Q: A phenylalanine sits on a loop of the target, a PadR family transcriptional regulator from Streptomyces, and several side chains of a 72-residue minibinder gather around it. How do replacements in the binder affect this complex?
Target: MRAELGQGTELFALGGGGLVDQLQQVAPARSWLARAERQMVGQRPRTVYAITEDGRDRLAEWLHEPGEGPVLECEQLLQVFFAESASPADTLATLRAARAWAVERNRGNLAAARDYQAGEGPFPKRAAQLLLVGRFLTDYYRLVAEWSDWAADLVQHWPDDLRDADVAAEQFAETVRRAAWSHG
Starting binder: SEDDFSEFWLLANLLMLEEENFDSEGLEELLSSGDFSVEDALDAFGEVLKKDGIKNADQIVDMFKSMKVKSR

This is the structural model for those sequences.
Amino acid sequence: MRAELGQGTELFALGGGGLVDQLQQVAPARSWLARAERQMVGQRPRTVYAITEDGRDRLAEWLHEPGEGPVLECEQLLQVFFAESASPADTLATLRAARAWAVERNRGNLAAARDYQAGEGPFPKRAAQLLLVGRFLTDYYRLVAEWSDWAADLVQHWPDDLRDADVAAEQFAETVRRAAWSHG
Amino acid sequence: SEDDFSEFWLLANLLMLEEENFDSEGLEELLSSGDFSVEDALDAFGEVLKKDGIKNADQIVDMFKSMKVKSR
């Protein structure tokens, strides 16, 4: 692939989607978002791509708006919701997979947290931002793992025909208690 | 779509890698491409980190993949 920066901006006045869509599809702004700097480290050449002022402005534009709220994407919730179309073994495997995923992801969070605690993170100038993001992800992975264990305990006792499942009233009472955290 | 944020991740890559003076030659293909996904941008980031010897590059990329935003 050619290593060409700064390919010119080509304006495409085409139907559908408009000029903005065509410019984004051709990606002329991406060509202007960086400049290359060739360096020698000893006898080895290296290239550092630096963000341009246009790139910084575009990033700042995005950051000025608070954004849309978070969107949950969790295939395992779909598989649980349609569990009557699967075997109990399938549903337990779904929950075990969710748990395993969360544990493995959290290993990375823990390792990163230890690095930053020791002053050894690869982006030391971003420690404040990484604390906020890392704490959120740590709590999220823990939630997935704990939910998976709890759900698996219930699924293990499901009847063969889920239309016959009897949910203890205390389970929904507990859900209500947990959901009331947003007192307002 | 994810493509609405592919440019954001390219910009984020540029800012972060410049900040620590990484050898970011691996971004060249993204900069010259007419189209790439968020996944492509994040994978390129990880390859730059690996080239510089960052041992936990895969975990860092996984963290960023947890923060990526689909279509807006």

A: Every structure and outcome here is computed, and none is measured. Each variant is compared with the baseline, the best design so far.

Q: Binder L14, in the first helix, rests against target L33, A34 and Y49. What does L14->I do?

A: The variant scores level with the baseline, which stays. Isoleucine gives up target L33 but reaches A50 and I51, apparently an even trade.

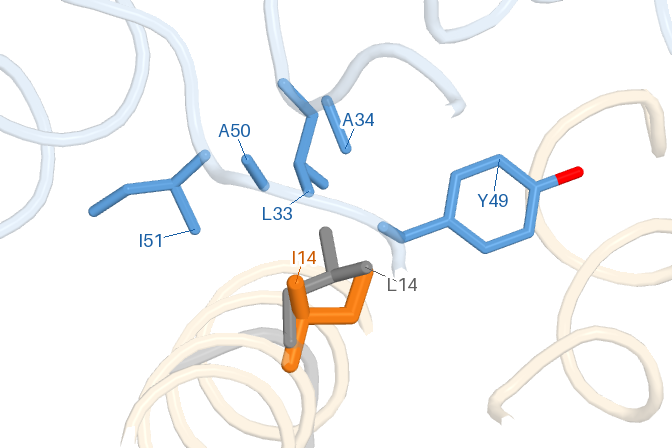
L14->I beside target L33, A34, Y49, A50 and I51, with the old side chain gray, the new one orange and target residues blue. Only one of the repeated predictions is pictured each time, with dashes for its possible hydrogen bonds; the text goes by what most predictions agree on, which may be fewer bonds.

Q: Binder E7 touches target L33 and forms a salt bridge with R58. What about E7->Y?

A: The modelled interaction gets weaker. Tyrosine lies against target R30 and L33, which probably cannot repay the lost charge pair.

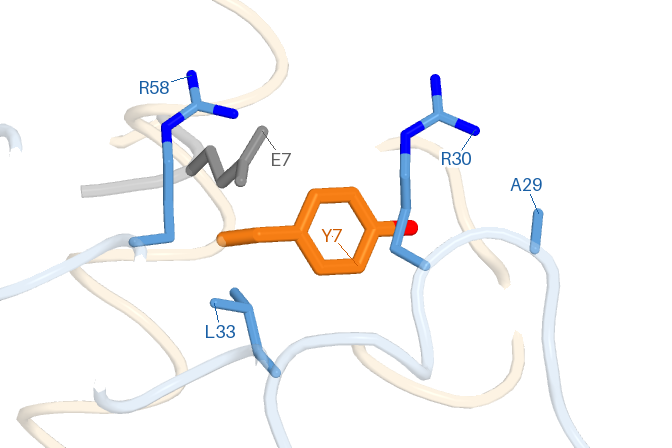
E7->Y near target R30, L33 and R58.

Q: Binder F8 contacts target L59 and W62, while I60, in the fourth helix, grazes P122. How does F8->I + I60->F fare?

A: It is computed to be favorable and becomes the baseline. I8 keeps the same partners, while F60 nestles among target Y116, P122, L130 and the loop phenylalanine, F123. Filling that hydrophobic patch may explain the gain, though neither replacement is tested alone.

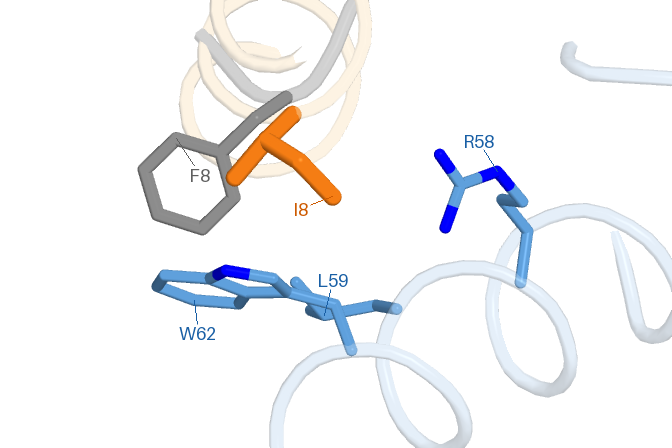
F8->I with target R58, L59 and W62.

Q: Binder E28 leans on target Y49, and S66 touches L137 and hydrogen-bonds to R105 and Y141. And E28->K + S66->A?

A: Predicted affinity is essentially unchanged, so the baseline stands. K28 still meets target Y49, and A66 keeps only L137. The serine's hydrogen bonds seem dispensable, unless the lysine offsets their loss.

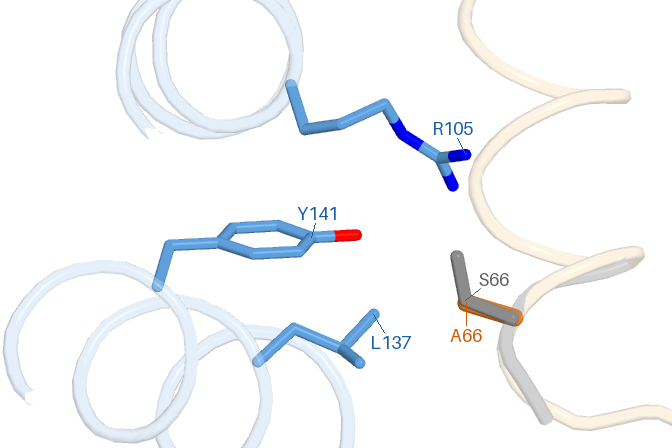
S66->A beside target R105, L137 and Y141.

Q: Consider A12->I + N56->H + Q59->F + S66->T. Binder A12 has no steady partner, N56 hydrogen-bonds to target D115, Q59 touches G108, and S66 is as before.

A: This variant is superior by the score and is carried forward. H56 keeps target D115 and adds A111, A112 and P122, while F59 covers G108, N109, A112 and L137. T66 retains R105 and L137 but exchanges Y141 for Y140, and I12 only brushes L59 and W62. The rings plausibly bury more surface, but the credit belongs to the whole set.

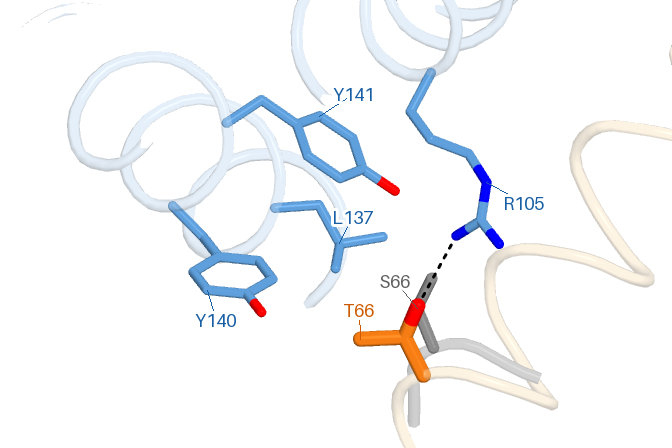
S66->T among target R105, L137, Y140 and Y141.

Q: Binder D35, in a loop, just reaches target R30. What follows from D35->T?

A: Predicted affinity is higher, and T35 joins the baseline. Threonine is equally distant, so its own contacts offer no explanation. Elsewhere, binder E2 gains a salt bridge to target R30, while K70 loses one to E73.

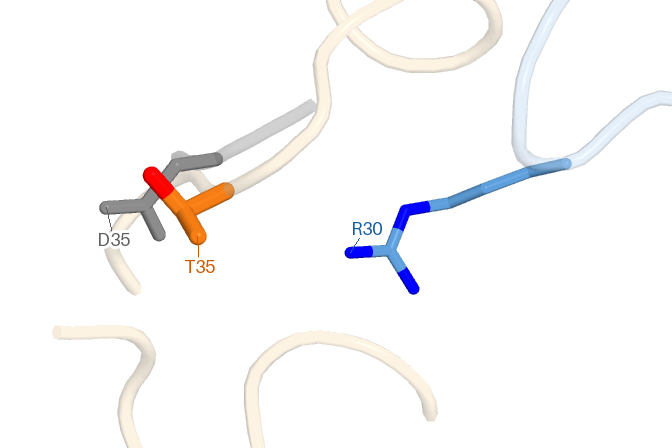
D35->T near target R30.

Q: Binder M16 lies against target F123 and R126, and E28 against Y49. What of M16->F + E28->A?

A: It scores far below the baseline. Both new residues keep those partners, but binder L14 comes away from target L33 and A34. A rigid ring or the shortened side chain may unsettle the fit; the cause isn't isolated.

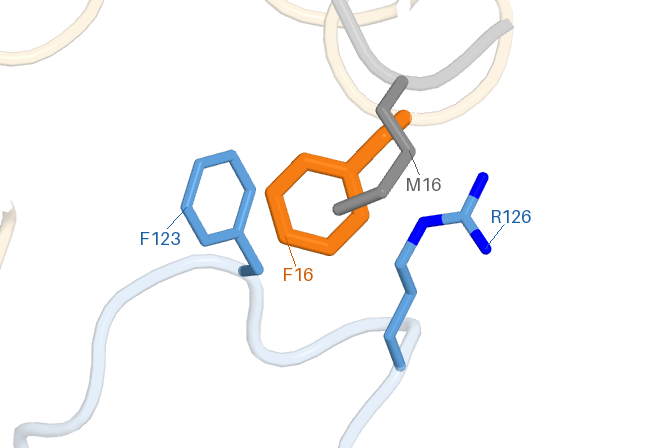
M16->F with target F123 and R126.

Q: Binder E25 skims target T47 and Y49, while T66 hydrogen-bonds to R105 and touches L137 and Y140. How about E25->N + T66->Y?

A: The pair is computed to be strongly unfavorable. N25 has no lasting contact, and Y66 meets target W101, L137 and Y141 without the R105 bond. Since the alanine variant tolerates losing that bond, bulk is the likelier problem, though N25 may contribute.

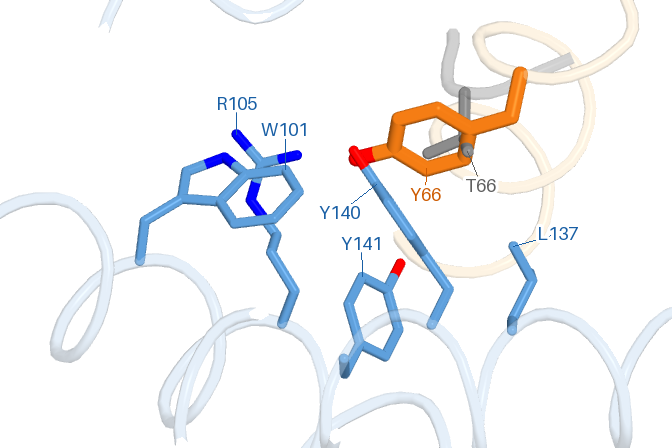
T66->Y among target W101, R105, L137, Y140 and Y141.

Q: Binder N21 hydrogen-bonds to target Q39 and, through its backbone, R46. E28 touches Y49, S32 grazes A29, and R72 meets E68. What happens with N21->G + E28->G + S32->E + R72->N?

A: The modelled interaction gets much weaker, and the binder shifts. G21 and N72 lose their partners, and G28 hardly reaches target Y49, although E32 hydrogen-bonds to it. The glycines may loosen the loop and helix that follow the target's strands.

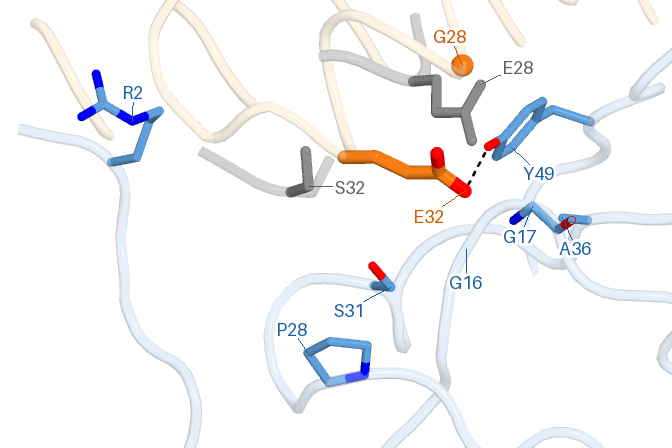
S32->E and E28->G with nearby target residues, including S31, A36 and Y49.

Q: Binder L11 sits among target L33, I51, G55, R58 and L59. M16 touches F123 and R126, S33 skims A29 and R30, and L49 contacts F123. What about L11->D + M16->L + S33->I + L49->V?

A: Predicted affinity is far lower. D11 pairs with target R58 but loses L33 and L59. L16 keeps its partners, while I33 and V49 have none. Putting a charge in a largely hydrophobic pocket is probably costly, though the other replacements could share the blame.

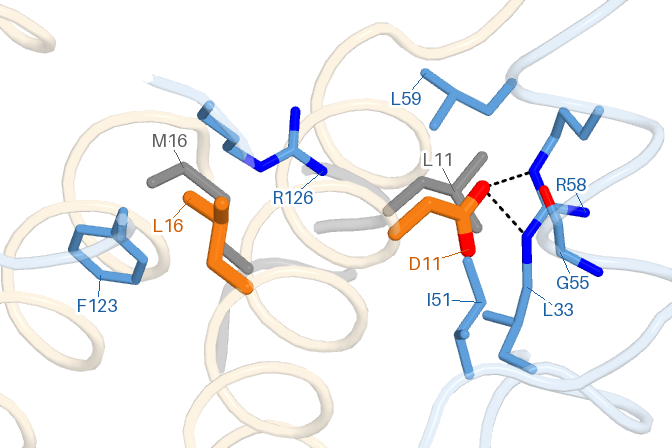
L11->D and M16->L with target L33, I51, G55, R58, L59, F123 and R126.

Q: Binder E19 lies along target K125 and forms a salt bridge with R126, and E28 touches Y49. How does E19->L + E28->W compare?

A: It is markedly inferior by the score, and the binder settles differently. L19 leaves the basic loop, while W28 contacts target L23, A34 and Y49. The lost charge pair, the bulky indole or both could drive the move.

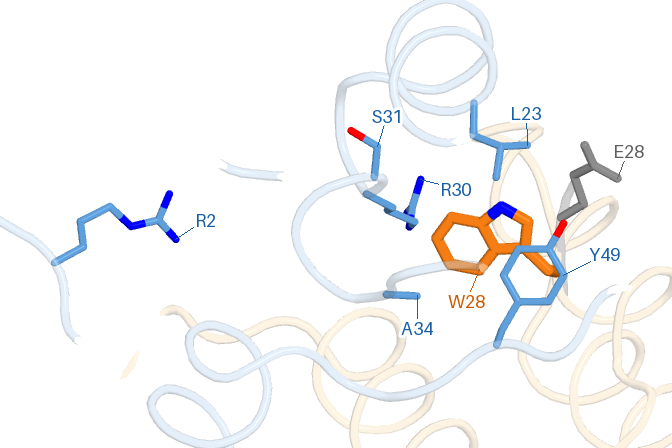
E28->W with target residues including L23, A34 and Y49.

Q: Binder L11 occupies the pocket between target L33 and L59. What does L11->Y do alone?

A: The variant scores far below the baseline. Tyrosine keeps all of leucine's partners and adds target W32, yet binder F5, I8 and L14 each lose contact with a partner. The ring seems too large, disturbing its neighbors.

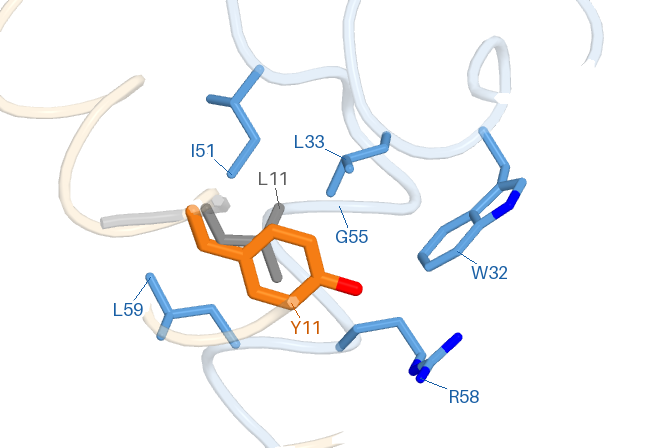
L11->Y among target W32, L33, I51, G55, R58 and L59.

Q: Binder E7 touches target L33 and pairs with R58, and R72 rests on E68. And E7->D + R72->H?

A: This is computed to be unfavorable. D7 pairs with target R30 instead, and H72 has no steady contact. As with tyrosine here, losing the R58 bridge may matter, which suggests that reach counts alongside charge.

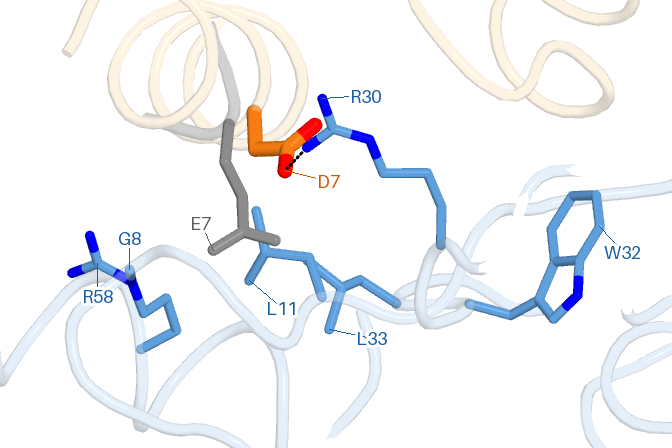
E7->D with target residues including R30, L33 and R58.

Q: Binder M67 contacts target V133. What comes of M67->L?

A: The modelled interaction is about as strong, and the baseline keeps methionine. Leucine also meets target V133, so either nonpolar side chain seems adequate.

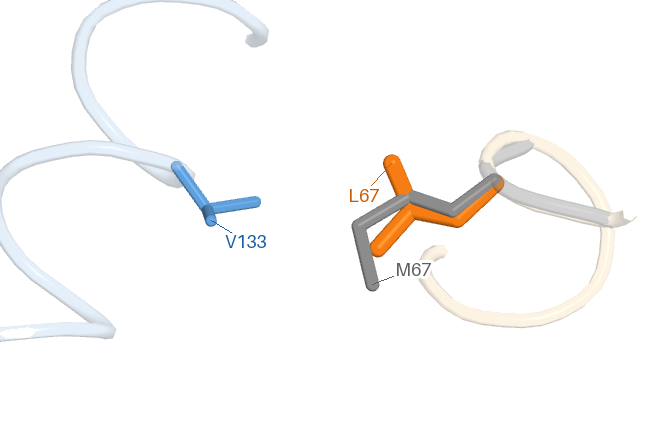
M67->L beside target V133.

Q: Binder F5, just before the first helix, rests on target W62. What about F5->S?

A: Predicted affinity is lower. Serine makes no lasting contact, presumably being too small and polar to cover the tryptophan.

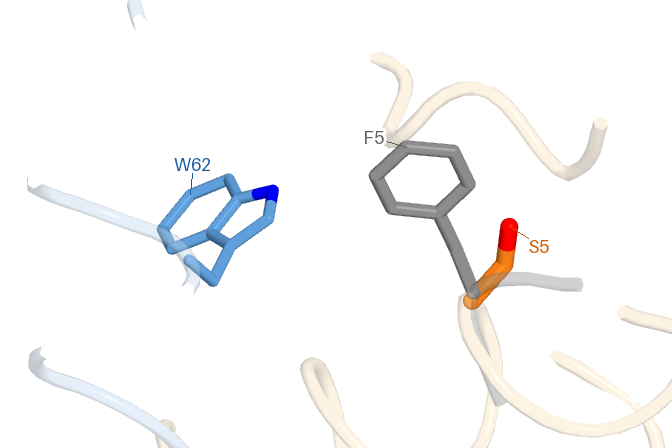
F5->S near target W62.

Q: Binder L11 fills its pocket, E19 pairs with target R126, L27 grazes Y49, and L31 touches A34 and Y49. How does L11->Q + E19->D + L27->M + L31->F fare?

A: The modelled interaction gets far weaker, with the binder displaced. Q11 only brushes target W62, D19 and M27 lack steady partners, and F31 meets target L19, Q22 and L23. Disturbing several likely anchors together may explain the move.

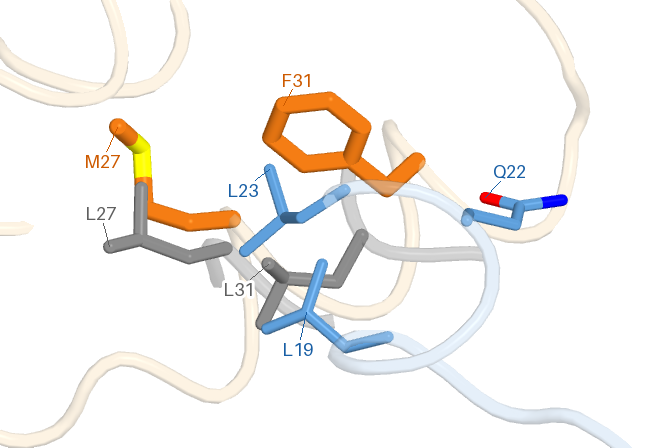
L31->F and L27->M with target L19, Q22 and L23, the old binder overlaid on the new pose.

Q: Which design is best overall?

A: The one carrying F8->I + A12->I + D35->T + N56->H + Q59->F + I60->F + S66->T. It scores far above the start, and its interface is predicted with confidence.
Final binder: SEDDFSEIWLLINLLMLEEENFDSEGLEELLSSGTFSVEDALDAFGEVLKKDGIKHADFFVDMFKTMKVKSR

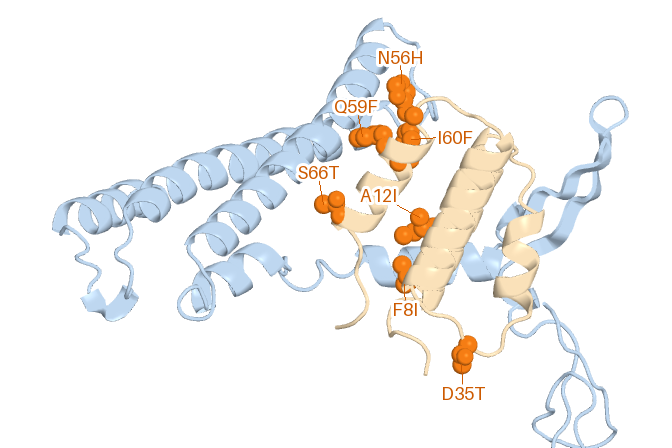
The final complex, with the target pale blue, the binder pale orange and side chains that differ from the start as orange spheres.

Q: What does this target want from a binder?

A: The predictions favor leucine at binder position 11, in the pocket lined by target L33, I51 and L59, and an aromatic residue at 5 against W62. Leucine or isoleucine serves at 14, and methionine or leucine at 67. Glutamates at 7 and 19 reach target R58 and R126, while binder N21 and S24 hydrogen-bond along the strands.

On the other side of the site, the favored combinations place rings at binder positions 56, 59 and 60, covering the target helix around A112 and the patch beside F123, with a small residue at 66. Threonine is preferred to aspartate at 35, for unclear reasons.

The predictions disfavor tyrosine at binder position 7 or 11 and serine at 5. With less certainty, because these come in combinations, they also disfavor polar residues at 11, bulk at 16 or 66, loss of either glutamate bridge, and glycines at 21 and 28.